# Nanobody contacts with L-rhamnose 1-dehydrogenase

The starting design is a 119-residue nanobody (VHH) set against loops and helices of L-rhamnose 1-dehydrogenase (NAD(P)(+)) from the Terrabacteria group. All structures and outcomes here are computed rather than measured, and real binding may differ.

Target: MQNVFLKGACIISEFSQRVVMITGGSRGIGGAIARGFGAEGARVVINHFKDDNNAADTAAIIRESGGETLTIDADVADSSQVGAMVAQVIETWGRIDILVCNAGICPFYDFLDISEEIWDRTLDVNLKGVFLVSQAVARHMVERGGGGRIIATSSISSMVGGTQQAHYCASKAGINLLIKSMALSLAPHQITCNAVLPGTVETALNRDALQDAAARIEYERKIPLGRVGQPDDITGAVMFLASQGAQWMTGSLIVIDGGTTSAFQ

Starting design: QVKLQESGGGLVQPGESLTLSCAVSVRLDSGVNLGWYRQAPGKQREMVASIDGTDFTDYLDSVKGRFTVSRDNTKNTVKLQMNSLKPEDTAIYYCNARDEESIIPVRYWGQGTQVTVSS

Predicted structure:
């Protein structure tokens, strides 16, 4: 039986001791991704911005599963804070192998009510933040050599519109082409760049609203797989894109939406 | 079950100040956007102020410089400081909470608190 556990661990353990940085990693999709890598023995950097309690909770779960963690409070929209964060990870663990750019916000406003301040903040976090963090990490990966993996969390709202989301849609669509351009630029350094495009995913706040049967039916009627997604529904694809099995994938946009955008728009 | 409870409304004279407070029944983290809306008789509800989990704020143009929104995540509260009150600020003020991390537009509302500024 020794070989059965070793074979299973070898198939999954490619992430053991790999340094994985996740922006917006304290809760939601980012938290699920952090826990997924931690369960595989990765050293997980949990970035958050002013979310200490959730970051601590996620870090505790990872340590209970035998993983290592480092939590860092940094605004991804601030280049000085991004530089300090990357420097701290390199000082602590010597490298970054996998970057997941997941930090993001979706403040709902009708198009005519979107203030310039909300527009700028949304683009700064969702788009500029991906650029700032991925550029800093890619410089490290290039200097270190040996390749790397960069995965960004976009959205189905990068491909199809929604009411109250014009600023969000613009920011997420920008990620899609940023990732493709990065893929071309970083391919000579064996760094792959891909995006996942989640659909409707449950959160702690919206879970209470989804207990109402009528509200749940309305949200789920557009989802062919018949349910709202969970954060863990995103984790598997992100980990696959980070794996050896995805070594020929770069510049790809991977929809994870339960079939929602496969139907007539 | 998410519950929001406003307090601090009342009757005041033009130019005076009030502080509204809202207690929120769930843990406030950076994924929760909080705000204040108001509804005057015969008018639609309008956003007055919002504050996100990073303390980023936005305001209705007519209240900029007079109203200040703040939040205390350790006390699960959001406050609206209302200075230089005018008769046109008379309304029922509602506390609001919503999710900023998913594409589901879920909103929770309080019962409201009356603010009346004498004409």
């Amino acid at each position: 039986m020794q070989n059965v556990f070793l074979k299973g661990a070898c198939i999954i353990s490619e992430f053991s001791q790999r340094v994985v940085m996740i922006t917006g990693g304290s809760r939601g999709i980012g938290g699920a991704i952090a826990r997924g890598f931690g369960a595989e023995g990765a050293r997980v950097v949990i970035n958050h911005f002013k979310d200490d309690n959730n970051a601590a909770d996620t870090a505790a779960i990872i340590r209970e599963s035998g993983g290592e963690t480092l939590t860092i409070d940094a605004d991804v929209a601030d280049s000085s804070q991004v530089g300090a964060m990357v420097a701290q990870v390199i000082e602590t663990w010597g490298r970054i192998d996998i970057l997941v750019c997941n930090a993001g916000i979706c403040p709902f406003y009708d198009f005519l009510d979107i203030s310039e301040e909300i527009w700028d903040r949304t683009l700064d976090v969702n788009l500029k933040g991906v650029f700032l963090v991925s550029q800093a990490v890619a410089r490290h990966m290039v200097e270190r050599g040996g390749g790397g993996r960069i995965i960004a969390t976009s959205s189905i709202s990068s491909m199809v519109g929604g009411t109250q989301q014009a600023h969000y849609c613009a920011s997420k669509a920008g990620i899609n082409l940023l990732i493709k351009s990065m893929a071309l630029s970083l391919a000579p350094h064996q760094i792959t760049c891909n995006a996942v495009l989640p659909g409707t995913v449950e959160t702690a706040l919206n879970r209470d609203a989804l207990q109402d049967a009528a509200a749940r039916i309305e949200y789920e009627r557009k989802i062919p797989l018949g349910r709202v997604g969970q954060p863990d529904d995103i984790t598997g694809a992100v980990m696959f894109l980070a794996s050896q099995g995805a070594q020929w994938m770069t510049g790809s946009l991977i929809v994870i939406d339960g079939g929602t955008t496969s139907a007539f728009q | 079950q998410v519950k929001l409870q406003e307090s601090g409304g009342g009757l005041v004279q033009p130019g005076e100040s009030l502080t509204l407070s809202c207690a929120v029944s769930v843990r406030l983290d950076s994924g929760v956007n909080l705000g204040w809306y108001r509804q005057a008789p015969g008018k639609q509800r309008e956003m007055v102020a919002s504050i996100d989990g990073t303390d980023f704020t936005d305001y209705l143009d007519s209240v900029k410089g007079r109203f200040t929104v703040s939040r205390d995540n350790t006390k699960n509260t959001v406050k609206l400081q209302m200075n230089s009150l005018k008769p046109e600020d008379t309304a029922i003020y509602y506390c609001n909470a919503r999710d900023e991390e998913s594409i589901i537009p879920v909103r929770y509302w309080g019962q409201g608190t009356q603010v009346t500024v004498s004409s």

Numbering is sequential along each chain and follows no antibody scheme. In the binder's CDR3, Glu101 forms a salt bridge with target Arg27, Ile103 and Ile104 lie against target Thr200, and Pro105 rests on target Phe108. CDR2 pairs Asp55 with target Lys50 and lays Phe56 across target Glu117, Ile118 and Arg121. CDR1 sits beside target Arg27, Asp51 and Asn54.

## CDR3 and its neighbouring loops

R98Q is a predicted improvement on the starting design. Binder Arg98 hydrogen-bonds to target Tyr109, whereas glutamine bonds to the backbone of target Phe108 and lies against that residue. The shorter, neutral side chain seems to suit this loop, although binder Phe56 loses touch with target Ile118. The mutation is carried forward.

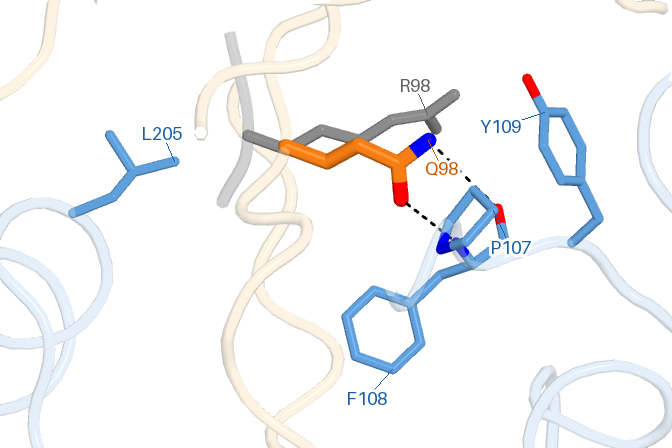
R98Q, with the old side chain gray, the new one orange, and target Pro107, Phe108, Tyr109 and Leu205 blue. Here and below, any dashes link polar atoms that lie close in one sampled model; the text follows the consensus of the predictions, so the two can differ.

Put simply, P105R is expected to make the binder stick less tightly than the best design so far, and it is dropped. Arginine trades proline's contact with target Phe108 for hydrogen bonds to target Thr163 and Gln165. Binder Gln98 also loses its backbone bond, and Glu100 its packing against target Cys106 and Pro107. The new polar contacts apparently cannot replace the fit around the rigid proline.

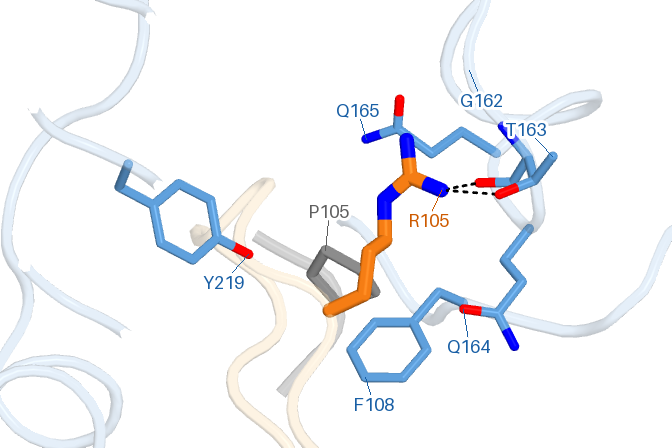
P105R beside target Phe108, Thr163 and Gln165.

Under F56P and D99E together, predicted binding is far worse, and neither is kept. Beforehand, binder Phe56 lies against target Glu117 and Arg121, and binder Asp99 hydrogen-bonds to target Thr203. The mutant cannot be placed reliably on the target, so its contacts are unknown and neither mutation can be singled out.

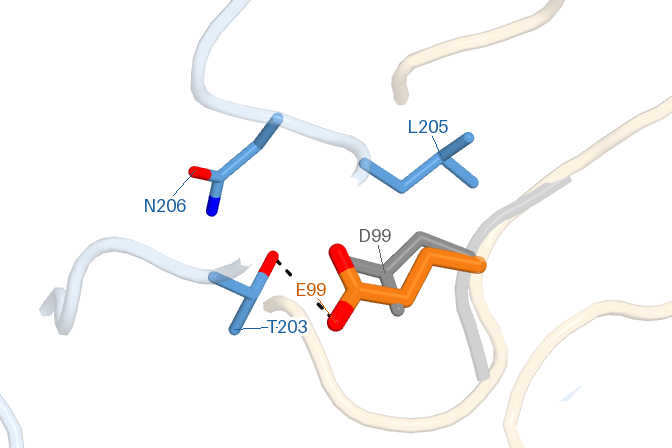
D99E with target Thr203, Leu205 and Asn206.

For modelled binding, R27Y in CDR1 is roughly neutral, and it is not retained. Binder Arg27 only grazes target Asn54 in the best design so far, and tyrosine similarly brushes target Asn53. Neither side chain appears to contribute much.

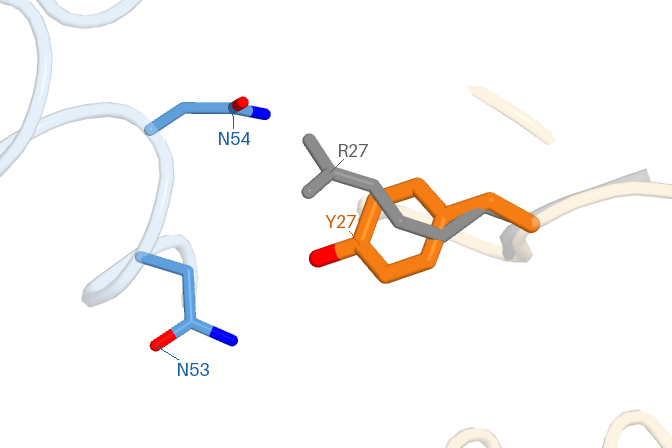
R27Y near target Asn53 and Asn54.

Once D55W and P105F are introduced, the nanobody becomes a weaker binder in the prediction, so both are discarded. Tryptophan lies against target Lys50 but cannot form aspartate's salt bridge. Phenylalanine keeps proline's contact with target Phe108 and adds target Gln164. Losing the charge pair or proline's backbone constraint could outweigh the added packing.

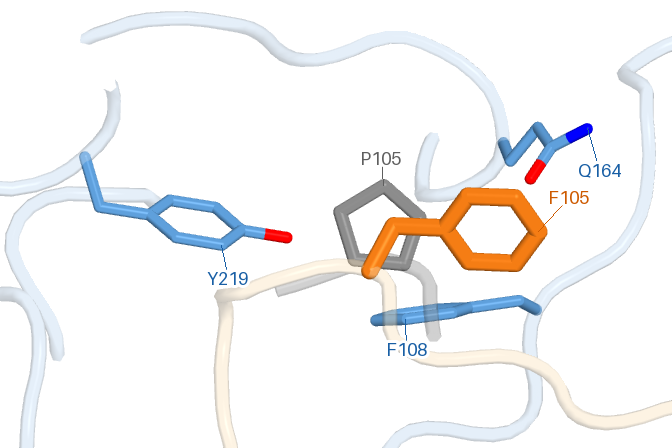
P105F among target Phe108, Gln164 and Tyr219.

## Around target Glu117, Thr203 and Arg27

Mutant D58Y leaves computed binding about the same and is set aside. Binder Asp58 hydrogen-bonds to target Ser115 but sits near the like charge of target Glu117. Tyrosine instead lies along target Glu117, Ile118 and Arg121, while binder Phe56 loses contact with that glutamate. Relief of repulsion may balance the lost interactions.

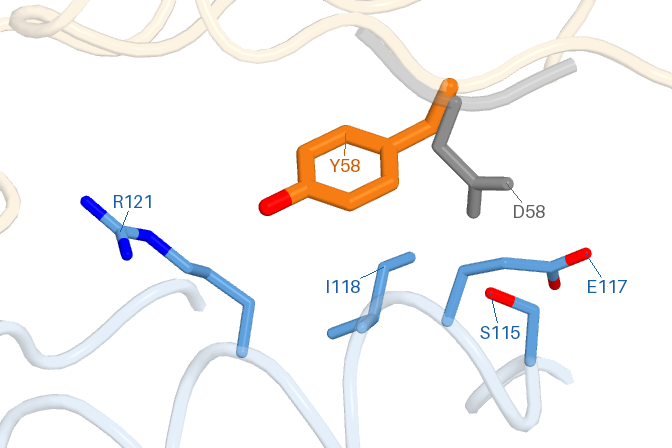
D58Y beside target Ser115, Glu117, Ile118 and Arg121.

D99G brings essentially no predicted change from the best design so far and is not adopted. Glycine gives up aspartate's hydrogen bond to target Thr203 and only skims the surface. The salt bridge from binder Asp55 to target Lys50 also disappears, suggesting that neither interaction is essential.

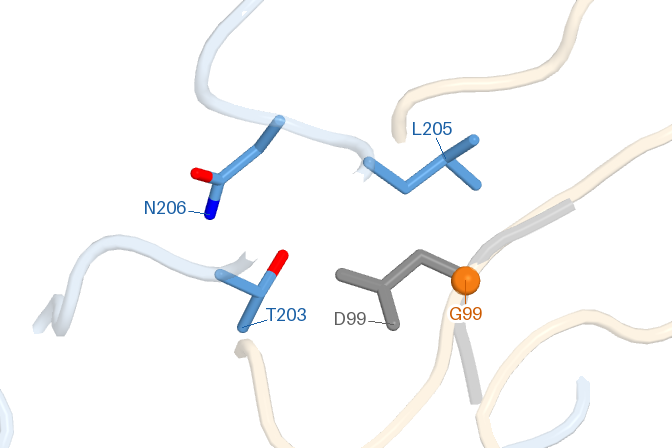
D99G near target Thr203, Leu205 and Asn206.

With G31A, the binder is expected to stick much as before, so glycine stays. The added methyl group turns a glancing contact with target Arg27 into packing, apparently too small a gain to matter.

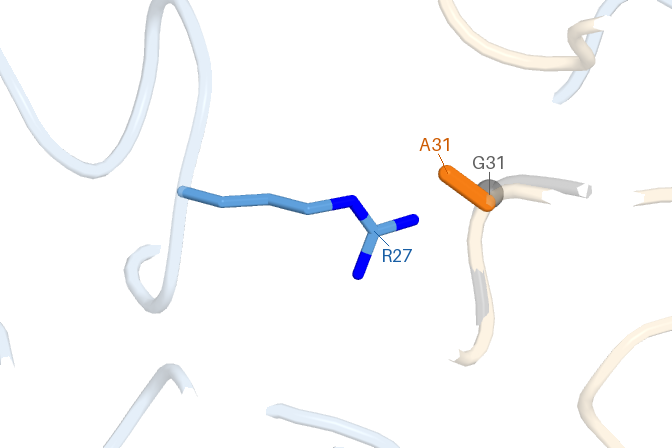
G31A next to target Arg27.

## Target loops facing CDR1 and CDR3

Under P105R and R107G, modelled binding is worse, and the pair is dropped. Binder Arg105 keeps proline's contact with target Phe108 and hydrogen-bonds to target Thr163 and Gln164. Glycine loses the bond from binder Arg107 to the backbone of target Phe108. Since P105R is unfavorable alone, the effect of R107G remains unclear.

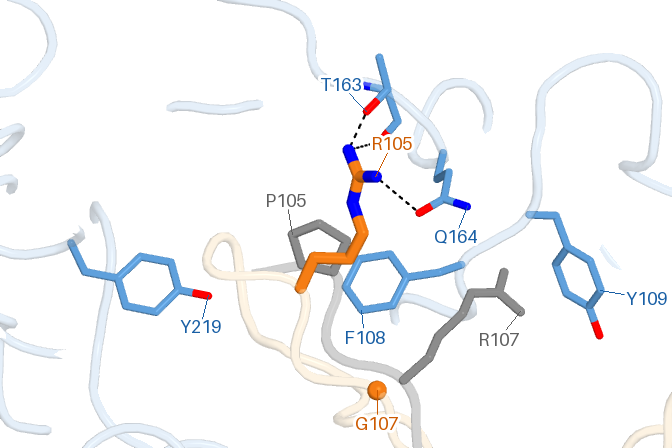
P105R and R107G with target Phe108, Tyr109, Thr163 and Gln164.

For predicted binding, S30W is detrimental, and serine is retained. Binder Ser30 hydrogen-bonds to target Arg27 and touches target Asp51. Tryptophan spreads over target Phe49, Asp51 and Ile105 but forfeits the bond. A small polar group probably suits this charged spot better than a bulky ring.

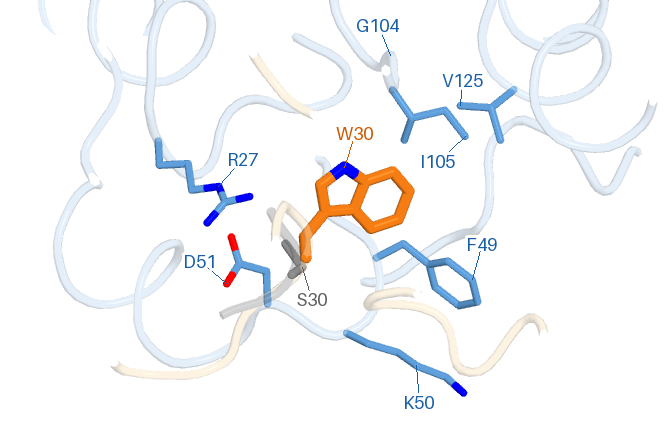
S30W among target Arg27, Phe49, Asp51 and Ile105.

Once I104V is introduced, the nanobody is predicted to bind more tightly, and the mutation joins R98Q. Isoleucine contacts target Thr200, Asn206, Leu210 and Tyr219, while valine only just reaches target Ala215. Binder Pro105 gains contact with target Gln164 and binder Asp58 with target Glu117, but other CDR3 packing is lost. The contacts do not readily explain the gain; a smaller side chain may let the loop settle more comfortably.

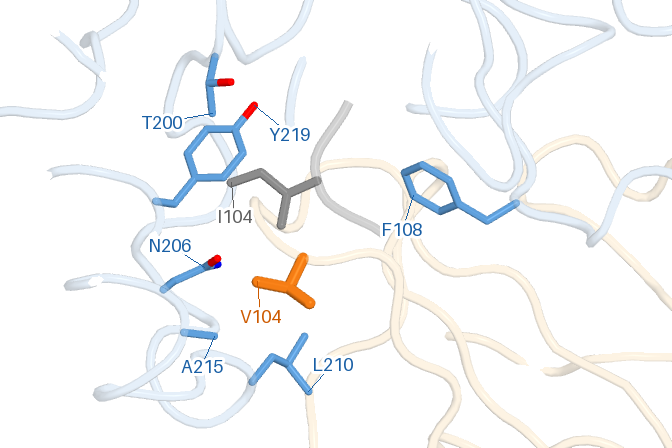
I104V with target Thr200, Asn206, Leu210, Ala215 and Tyr219.

The mutant combining N33M and D55G shows diminished computed binding and is not kept. Methionine lies against target Pro107 and Tyr109, where asparagine only brushes the proline. Glycine removes the salt bridge to target Lys50 and may loosen CDR2. Either mutation could be responsible.

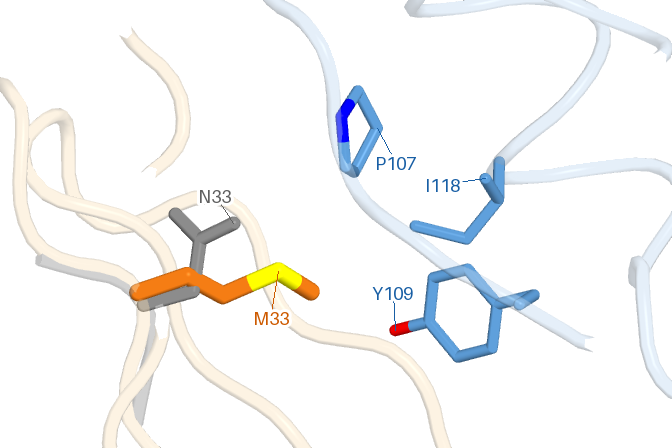
N33M beside target Pro107, Tyr109 and Ile118.

## Contacts with target Phe108 and Arg121

R107K is a predicted regression from the best design so far, so arginine stays. Both side chains hydrogen-bond to the backbone of target Phe108, and lysine adds packing there. Binder Asp58 loses contact with target Glu117, but these small differences offer no clear explanation.

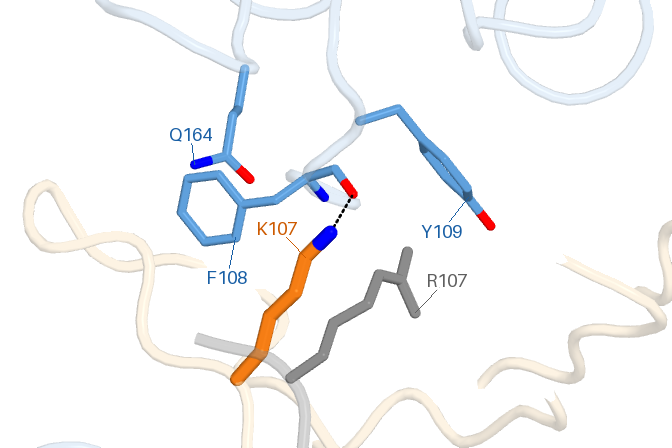
R107K near target Phe108, Tyr109 and Gln164.

Put simply, F56D is expected to make the binder stick far less tightly, and it is discarded. The ring of binder Phe56 covers target Glu117 and Arg121, whereas aspartate touches only the arginine. Replacing a broad nonpolar surface with a negative charge near target Glu117 is a likely cause. The large loss with F56P and D99E is also consistent with a role for the ring.

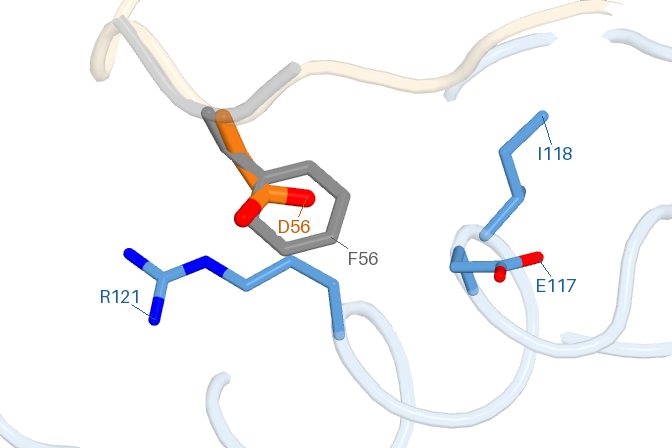
F56D beside target Glu117, Ile118 and Arg121.

## The middle and base of CDR3

Under E101V, predicted binding is far worse, and glutamate is retained. Binder Glu101 forms a salt bridge with target Arg27 and a hydrogen bond with target Thr203. Valine can make neither and only grazes target Gly104, Ile105 and Cys106. The binder also shifts on the target, suggesting that the glutamate helps anchor it.

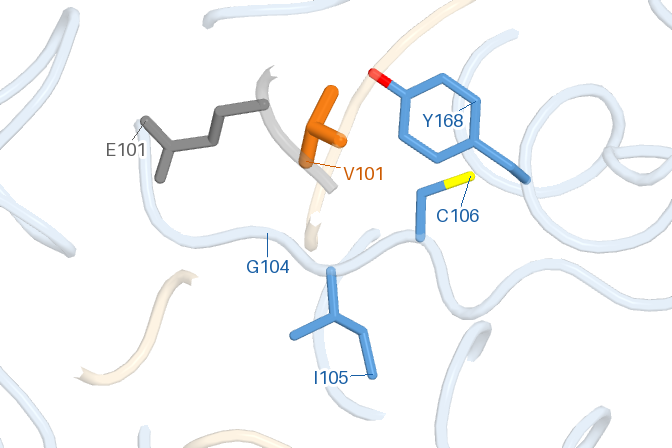
E101V, with the old binder laid onto the new pose, near target Gly104, Ile105, Cys106 and Tyr168.

For modelled binding, R107H with Y108F is beneficial, and both are carried forward. Histidine preserves arginine's bond to the backbone of target Phe108. At binder position 108, phenylalanine loses tyrosine's hydrogen bond to the backbone of target Leu210 but still rests against that residue. Binder Val32 now meets the same leucine, and binder Glu101 reaches target Ala204. A better hydrophobic cluster is plausible, though neither mutation is tested alone.

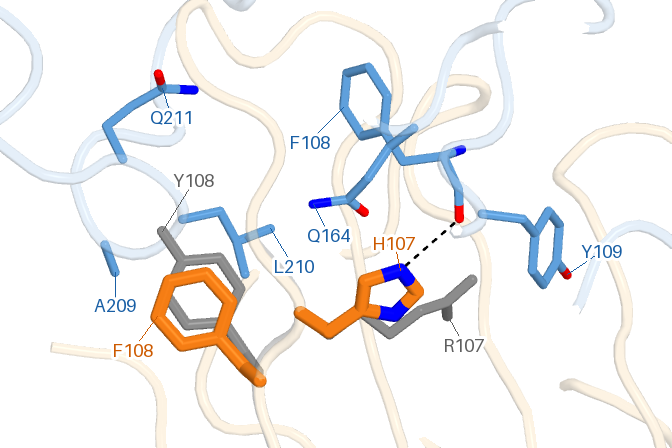
R107H and Y108F with target Phe108, Tyr109, Ala209 and Leu210.

Once E100L is introduced, the nanobody is predicted to be a far weaker binder, and the mutation is dropped. Binder Glu100 lies against target Ile105 and Cys106 and hydrogen-bonds to the cysteine's backbone. Leucine touches target Ile105 and Pro107 and bonds to that backbone through its own. However, the binder moves, and its Val2, Val26 and Val32 all leave target Leu210. Glutamate may therefore support an orientation that allows packing elsewhere.

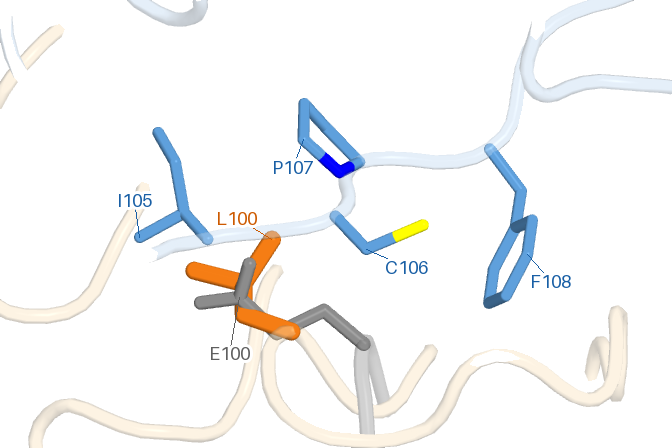
E100L beside target Ile105, Cys106, Pro107 and Phe108.

## The whole interface

The best design overall carries R98Q, I104V, R107H and Y108F. Its predicted binding is far better than that of the starting design, and its interface is modelled with confidence.

Final design: QVKLQESGGGLVQPGESLTLSCAVSVRLDSGVNLGWYRQAPGKQREMVASIDGTDFTDYLDSVKGRFTVSRDNTKNTVKLQMNSLKPEDTAIYYCNAQDEESIVPVHFWGQGTQVTVSS

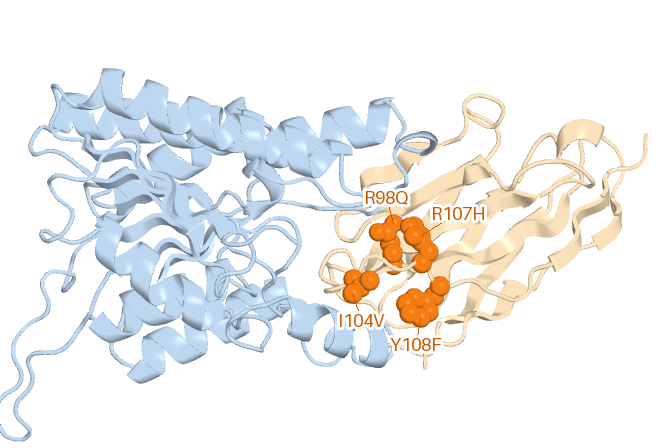
The final complex, with the target pale blue, the binder pale orange and the side chains that differ from the start as orange spheres.

The predictions favor a binder that keeps glutamate at 100 against target Ile105 and Cys106, glutamate at 101 facing target Arg27 and Thr203, and an aromatic ring at 56 on target Arg121. Around target Phe108, they favor binder Gln98 and Pro105. They also prefer the smaller valine at binder position 104, and His107 together with a phenylalanine at 108, which joins the binder's valines around target Leu210.

The changes to avoid most, by these predictions, are aliphatic replacements for either glutamate and an acid at binder position 56. Bulk at 30 or 105 and lysine at 107 are also disfavored, while binder positions 27, 31, 58 and 99 tolerate the single mutations tried. Extra contact alone does not reliably improve predicted binding to this target.